Researcher: The target is a DUF1499 domain-containing protein: MLSNSKLGVQDGKLAACPSSPNCVSTQAEDASKKMEPLPFKQTREETKAKLKTILEEYGRVSIEEEREDYIHATFKTKILRFTDDVEFYLDESAKVVHFRSASRIGYSDLGKNRSRMEEIRELYNQ

The starting design is a 63-residue minibinder: SVYVEIIRLIRAFIREGRKFLRMVYRKARRGASDREIRDDLMEFLMQANKVAGIAAMKLRAHQ

Modelled complex:
């Protein structure tokens, strides 16, 4: 399985998850990979600022790309420093944040990508 | 070869995993919370599983 061949947003959509069980997305059709999007704060700008603060304080995270409606961050695992990609698309028309969290290599992540996004959701709702 | 790549990956995990577990052991002796220790052990298990999965995928792909 080729990893992360095309990250980013195209026509309002983040990349599809691969078949391997190491990806979650708010836009996935497969229920086992699906998560609910985050609602905006008051504005897209406030929403993005909140997400950036969470990422900057999370640990082992680098923001790789930032646009008005998009953030790409990499997360490094503790032991062998594998890279997971987390992307946020801030959809102004729907007033929600779509996201995708995926491992670059490997097969199963033992639920790591999902638990990461649930932890981010908890922080986002504080 | 793919076999050498797999062996190197496993050996790296054994080396770095032992260092990580020593750190977790020290935390536990110094009174770190149950949650912190459980999270560390889960991290170790997640990475062991990932190493096993990568190795298995490479073996299945190799003729």
């Amino acid at each position: 399985m080729l990893s992360n061949s095309k990250l980013g947003v195209q026509d309002g959509k983040l990349a599809a998850c691969p078949s391997s069980p190491n990806c979650v997305s708010t836009q996935a059709e497969d229920a086992s990979k699906k998560m609910e999007p985050l609602p905006f704060k008051q504005t897209r700008e406030e929403t993005k600022a909140k997400l950036k603060t969470i990422l900057e304080e999370y640990g082992r995270v680098s923001i790789e790309e930032e646009r008005e409606d998009y953030i790409h961050a990499t997360f490094k695992t503790k032991i062998l420093r594998f890279t997971d990609d987390v992307e946020f698309y801030l959809d102004e028309s729907a007033k929600v944040v779509h996201f995708r969290s995926a491992s670059r290599i490997g097969y199963s992540d033992l639920g790591k990508n999902r638990s990461r996004m649930e932890e981010i959701r908890e922080l986002y709702n504080q | 070869s793919v076999y050498v790549e797999i062996i190197r990956l496993i050996r790296a995990f054994i080396r770095e995993g032992r260092k990580f577990l020593r750190m977790v052991y020290r935390k536990a002796r110094r009174g770190a919370s149950d949650r912190e220790i459980r999270d560390d052990l889960m991290e170790f298990l997640m990475q062991a599983n990932k190493v096993a999965g990568i190795a298995a995928m490479k073996l299945r792909a190799h003729q």

Where do they meet?

Modeller: Binder helix 1 rests on the target's K78–L80 loop. Helix 2 runs from that loop across the target's strand residues T77, F82 and D84 to its I105–L110 loop and helical K112. None of these binders has been made or tested; structures and binding effects alike are predictions.

Researcher: Is the first candidate, E43Q in the binder, going to bind the target worse?

Modeller: Yes, far worse, the predictions say. On helix 2, E43 forms a salt bridge with the target's K112, lies against its K78 and hydrogen-bonds to that residue's backbone. Glutamine keeps the size but loses the charge, and no reliable pose emerges, suggesting these lysines need an acid. The start remains the incumbent.

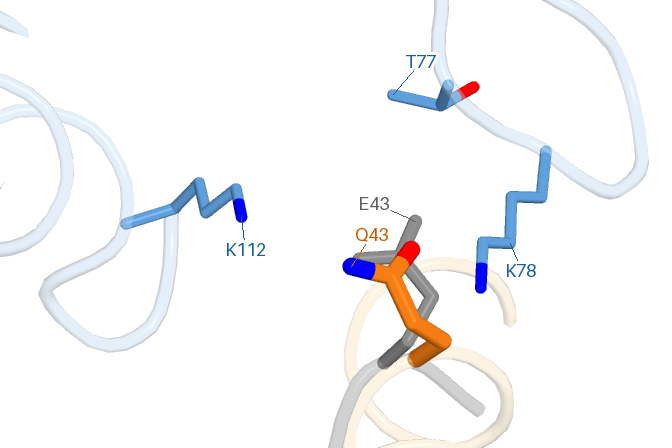
E43Q by the target's T77, K78 and K112, with the old side chain gray, the new one orange and target residues blue. Throughout, dashed lines are the polar contacts of just the one model drawn; the discussion ignores those that don't recur across predictions.

Researcher: Describe how M46Y with G53S compares with the incumbent.

Modeller: It is predicted to bind more tightly, and both helix 2 mutations carry forward. Tyrosine keeps methionine's contacts with the target's T77 and K112, reaches D109, and hydrogen-bonds to D84 and S103. Serine meets the target's G106, where glycine had no steady contact. Either could contribute.

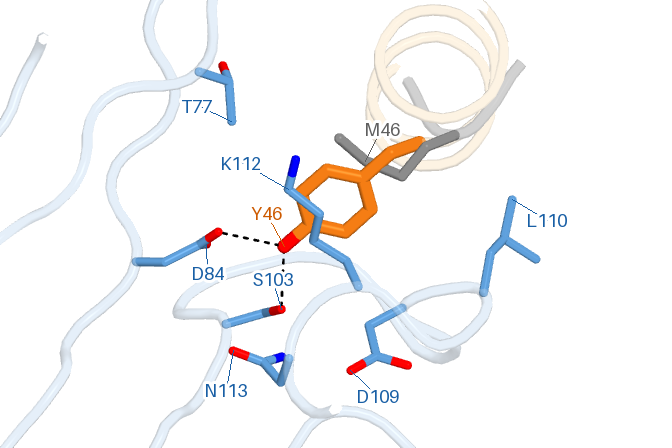
M46Y among the target's T77, D84, S103, D109 and K112.

Researcher: Would F20Y with K50L be a stronger or weaker candidate?

Modeller: Stronger, as modelled, so it becomes the incumbent. On helix 1, tyrosine sits against the target's K78 and I79 as phenylalanine did. On helix 2, leucine gives up lysine's salt bridge to the target's D84 and hydrogen bond to the I105 backbone, and nestles against F82 and I105. Those greasy neighbours plausibly suit it, though neither mutation is isolated.

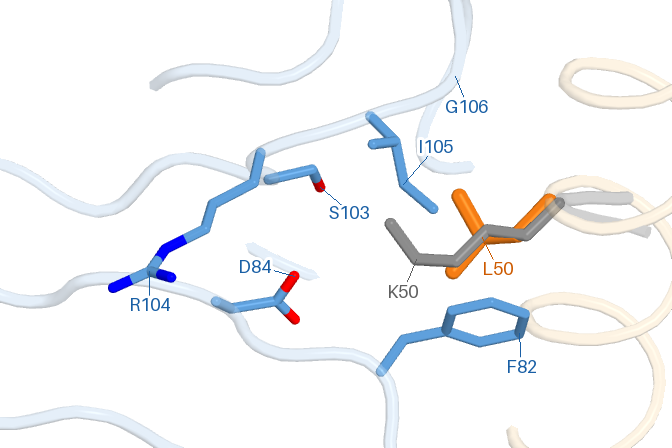
K50L near the target's F82, D84 and I105.

Researcher: Is Y20W with E43S going to bind worse?

Modeller: Yes, much worse by prediction. Tryptophan still touches the target's K78 and I79, but short, neutral serine holds none of E43's contacts, and binder E16 leaves the target's L80. Given E43Q, I suspect the missing acid.

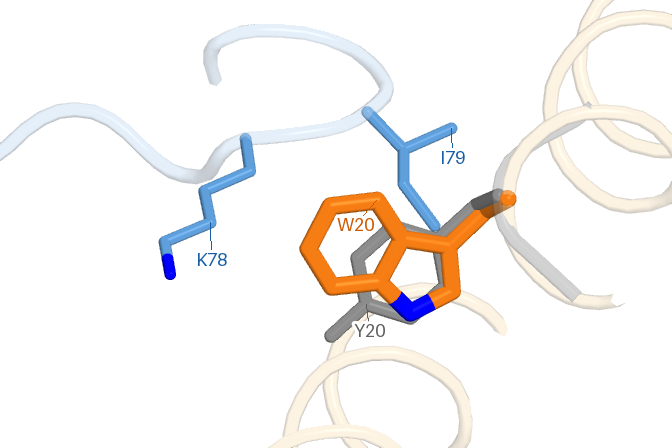
Y20W beside the target's K78 and I79.

Researcher: How does F13W with Y46E compare?

Modeller: Its computed binding is far weaker. Tryptophan on helix 1 keeps phenylalanine's contacts with the target's I79 and L80. Glutamate loses tyrosine's hydrogen bonds and only grazes the target's L110 and K112; nearby D84 and D109 may repel it. Salt bridges from binder E43 to target K112 and binder R35 to target E122 also disappear.

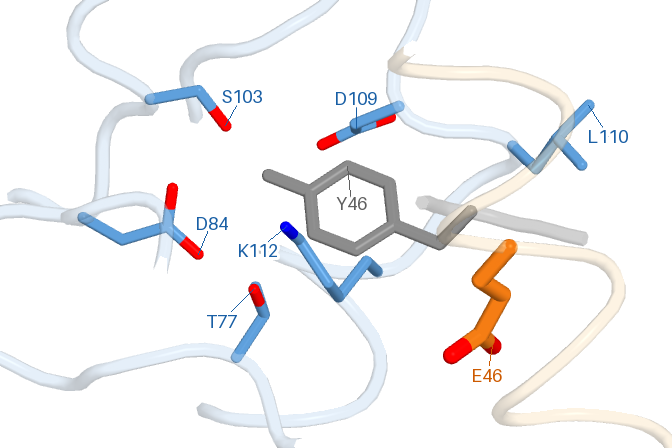
Y46E near the target's D84, S103, D109, L110 and K112.

Researcher: Would E16P with D40P be stronger or weaker?

Modeller: Weaker, the predictions suggest. Binder position 16 shifts from the target's L80 to I79, position 40 loses its faint contact with K78, and binder F44 comes off the target's I79. Proline lacks the backbone NH that helices rely on, so one in each helix probably distorts the scaffold.

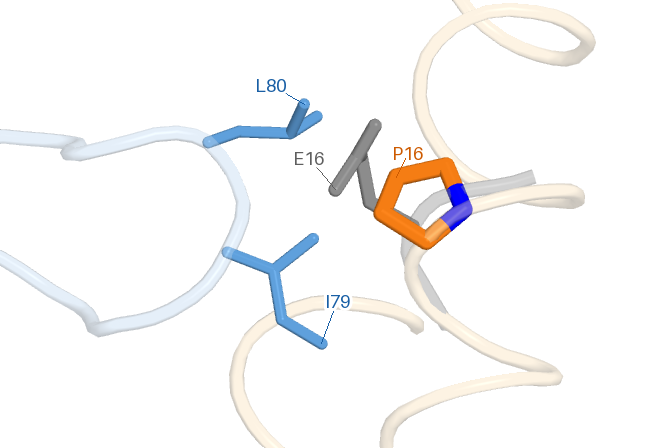
E16P beside the target's I79 and L80.

Researcher: Will R35A with E43Q bind worse?

Modeller: Yes, it is expected to be far worse. Alanine on helix 2 loses the salt bridge to the target's E122, while glutamine merely brushes the target's R60, K78 and K112. E43Q alone was already damaging, so this says little about binder R35.

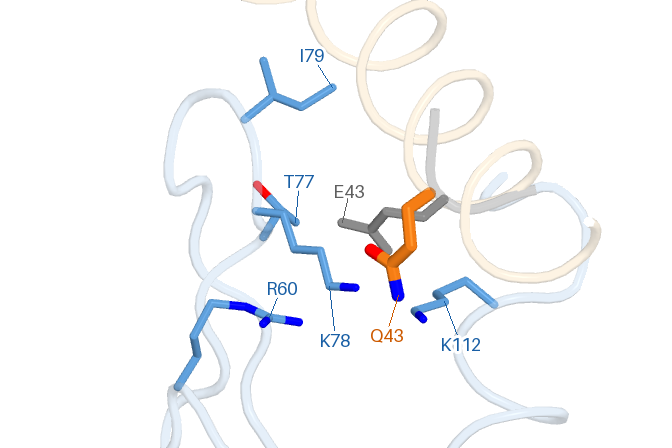
E43Q among the target's R60, K78 and K112.

Researcher: Describe E16D with N49A against the incumbent.

Modeller: Predicted binding is about the same, so the incumbent stays. The shorter aspartate only skims the target's I79 and L80. On helix 2, alanine still touches the target's L110 but loses asparagine's hydrogen bond to the S108 backbone. That bond and the full reach of binder E16 look dispensable.

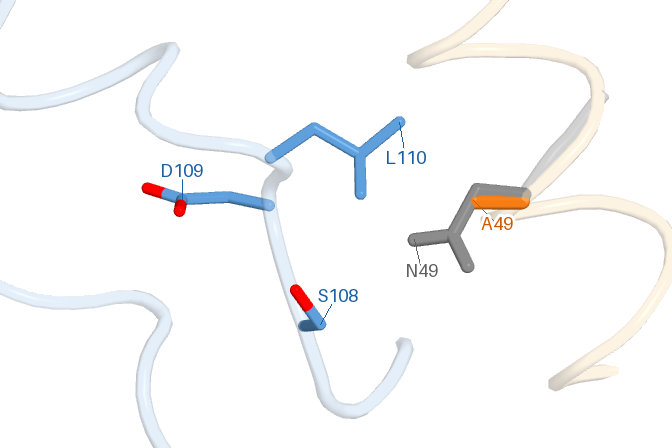
N49A beside the target's S108, D109 and L110.

Researcher: Is L45Y with L50I a stronger or weaker candidate?

Modeller: Weaker, as computed. Tyrosine on helix 2 makes fuller contact with the target's L110, and isoleucine keeps leucine's partners, the target's F82 and I105. The bridge from binder R35 to target E122 goes. Isoleucine's branching near the backbone may suit a helix less, but the contacts don't settle the cause.

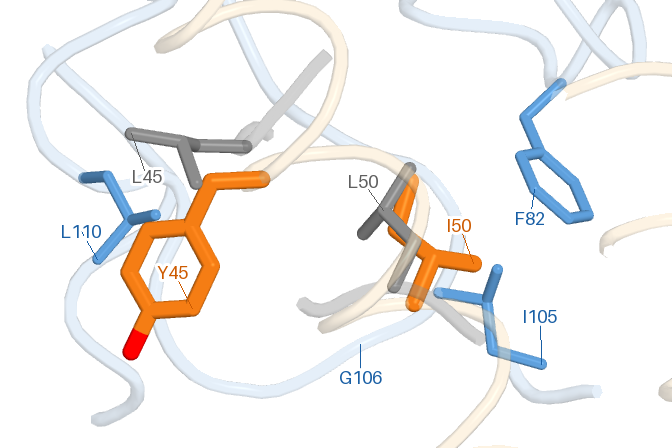
L50I and L45Y by the target's F82, I105 and L110.

Researcher: Is F13M going to bind worse?

Modeller: No, about equally in the predictions, and it isn't adopted. Methionine keeps the target's L80 and lets go of I79. A flexible hydrophobic side chain apparently serves here as well as a ring.

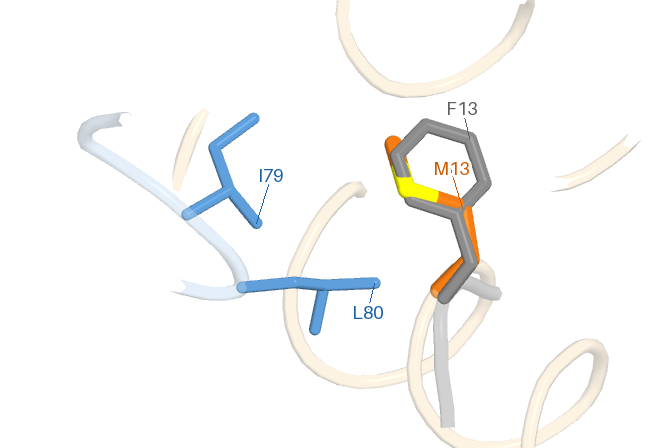
F13M next to the target's I79 and L80.

Researcher: How does E43Y compare?

Modeller: It is predicted to bind far more weakly, with no dependable placement on the target. A bulky, neutral ring cannot reproduce glutamate's salt bridge to the target's K112, which again points to charge.

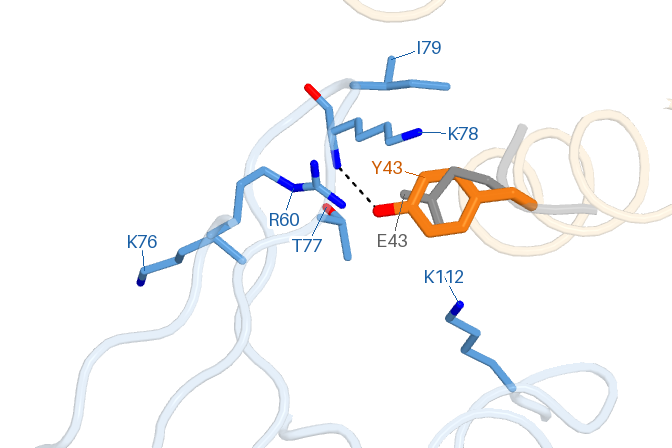
E43Y near the target's R60, K78 and K112.

Researcher: Would E43Q with F44I be stronger or weaker?

Modeller: Much weaker, as modelled. Binder F44, on helix 2, normally leans on the target's I79, but this candidate has no trustworthy pose. E43Q did that alone, so isoleucine's own effect is unknown.

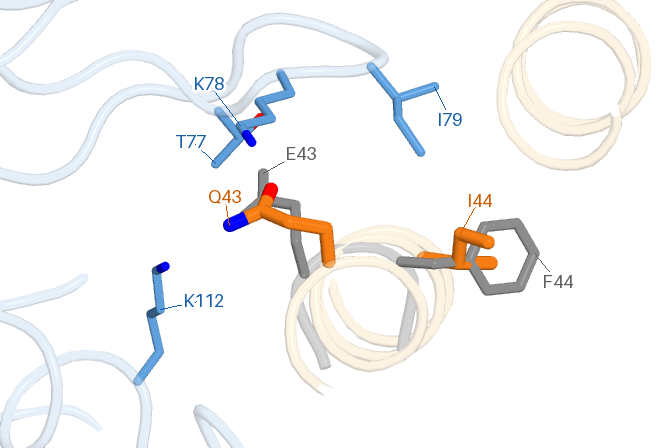
E43Q and F44I by the target's K78, I79 and K112.

Researcher: Is Y46K going to bind worse?

Modeller: Yes, far worse by prediction, and its pose is uncertain. Lysine might seem suited to the target's D84 and D109, but K112 is close too. With glutamate also faring badly here, I infer that this mixed-charge spot prefers a large neutral side chain, such as methionine or tyrosine.

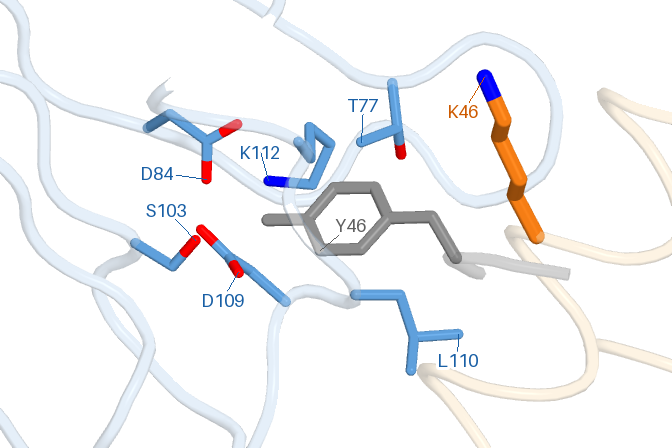
Y46K among the target's D84, S103, D109 and K112.

Researcher: Describe how Q47E compares.

Modeller: It is predicted to bind far more tightly and becomes the incumbent. On helix 2, glutamine already hydrogen-bonds to the target's T77 and the backbone of I79 and L80. Glutamate keeps those bonds, adds one to the K78 backbone and touches F82. Both oxygens of a carboxylate accept hydrogen bonds, which probably suits the loop's backbone NH groups better than an amide does.

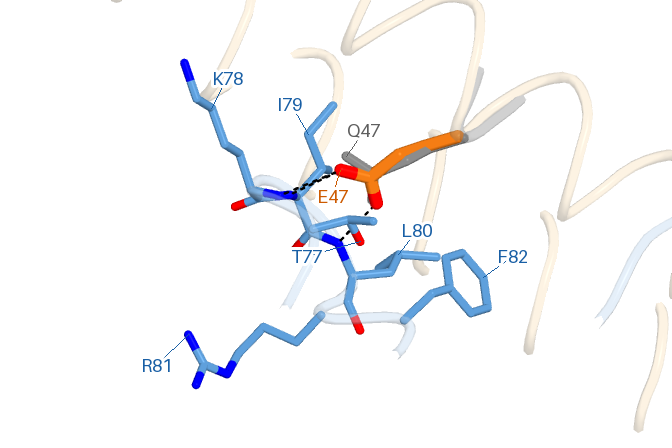
Q47E at the target's T77, K78, I79, L80 and F82.

Researcher: Would R35Y with E47D be stronger or weaker?

Modeller: Weaker, the modelling suggests. Tyrosine loses the salt bridge to the target's E122. Aspartate keeps glutamate's hydrogen bonds but no longer nestles against the target's T77, and binder E43 loses its bond to the target's K78 backbone while gaining a bridge to the target's R60. The shorter acid may shift the fit, though either mutation could be responsible.

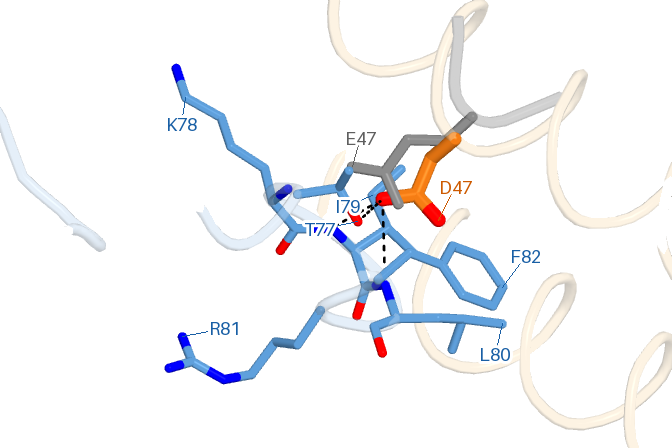
E47D beside the target's T77, K78, I79, L80 and F82.

Researcher: Will G17D with R35G bind worse?

Modeller: Yes, computed binding is far worse. Position 17, on helix 1, hardly meets the target's I79 either way. Glycine at 35 loses the bridge to the target's E122, and binder N49 slips off the target's L110. Glycine may loosen helix 2, or aspartate may sit poorly near a hydrophobic residue; the two can't be separated.

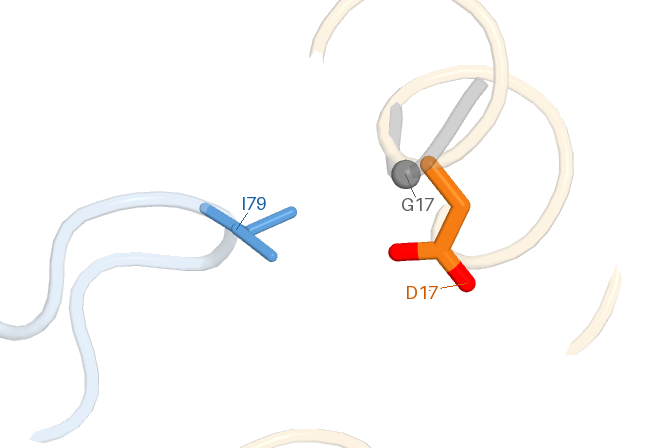
G17D near the target's I79.

Researcher: Which design is best overall?

Modeller: The one carrying F20Y, M46Y, Q47E, K50L and G53S, predicted to bind far better than the start, with a confidently modelled interface: SVYVEIIRLIRAFIREGRKYLRMVYRKARRGASDREIRDDLMEFLYEANLVASIAAMKLRAHQ

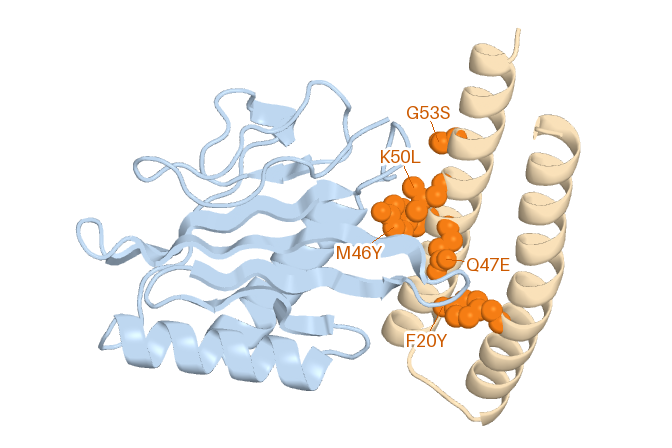
The final complex, target pale blue and binder pale orange, with side chains that differ from the start as orange spheres.

Researcher: What does this target want from a binder?

Modeller: The predictions favor two glutamates on helix 2: E43 for the target's K78 and K112, and E47 for its T77 and the K78–L80 backbone. At binder position 46 they favor a large neutral residue, with tyrosine reaching the target's D84 and S103.

Around that polar core, the best design sets L50, V51 and I54 against the target's F82, and F13, Y20 and F44 against its I79. Binder positions 13, 16 and 49 tolerate some change. Binder R35, paired with the target's E122, seems worth keeping, though it is never changed alone.

The predictions argue against a neutral residue at 43, a charge at 46 and prolines within the helices.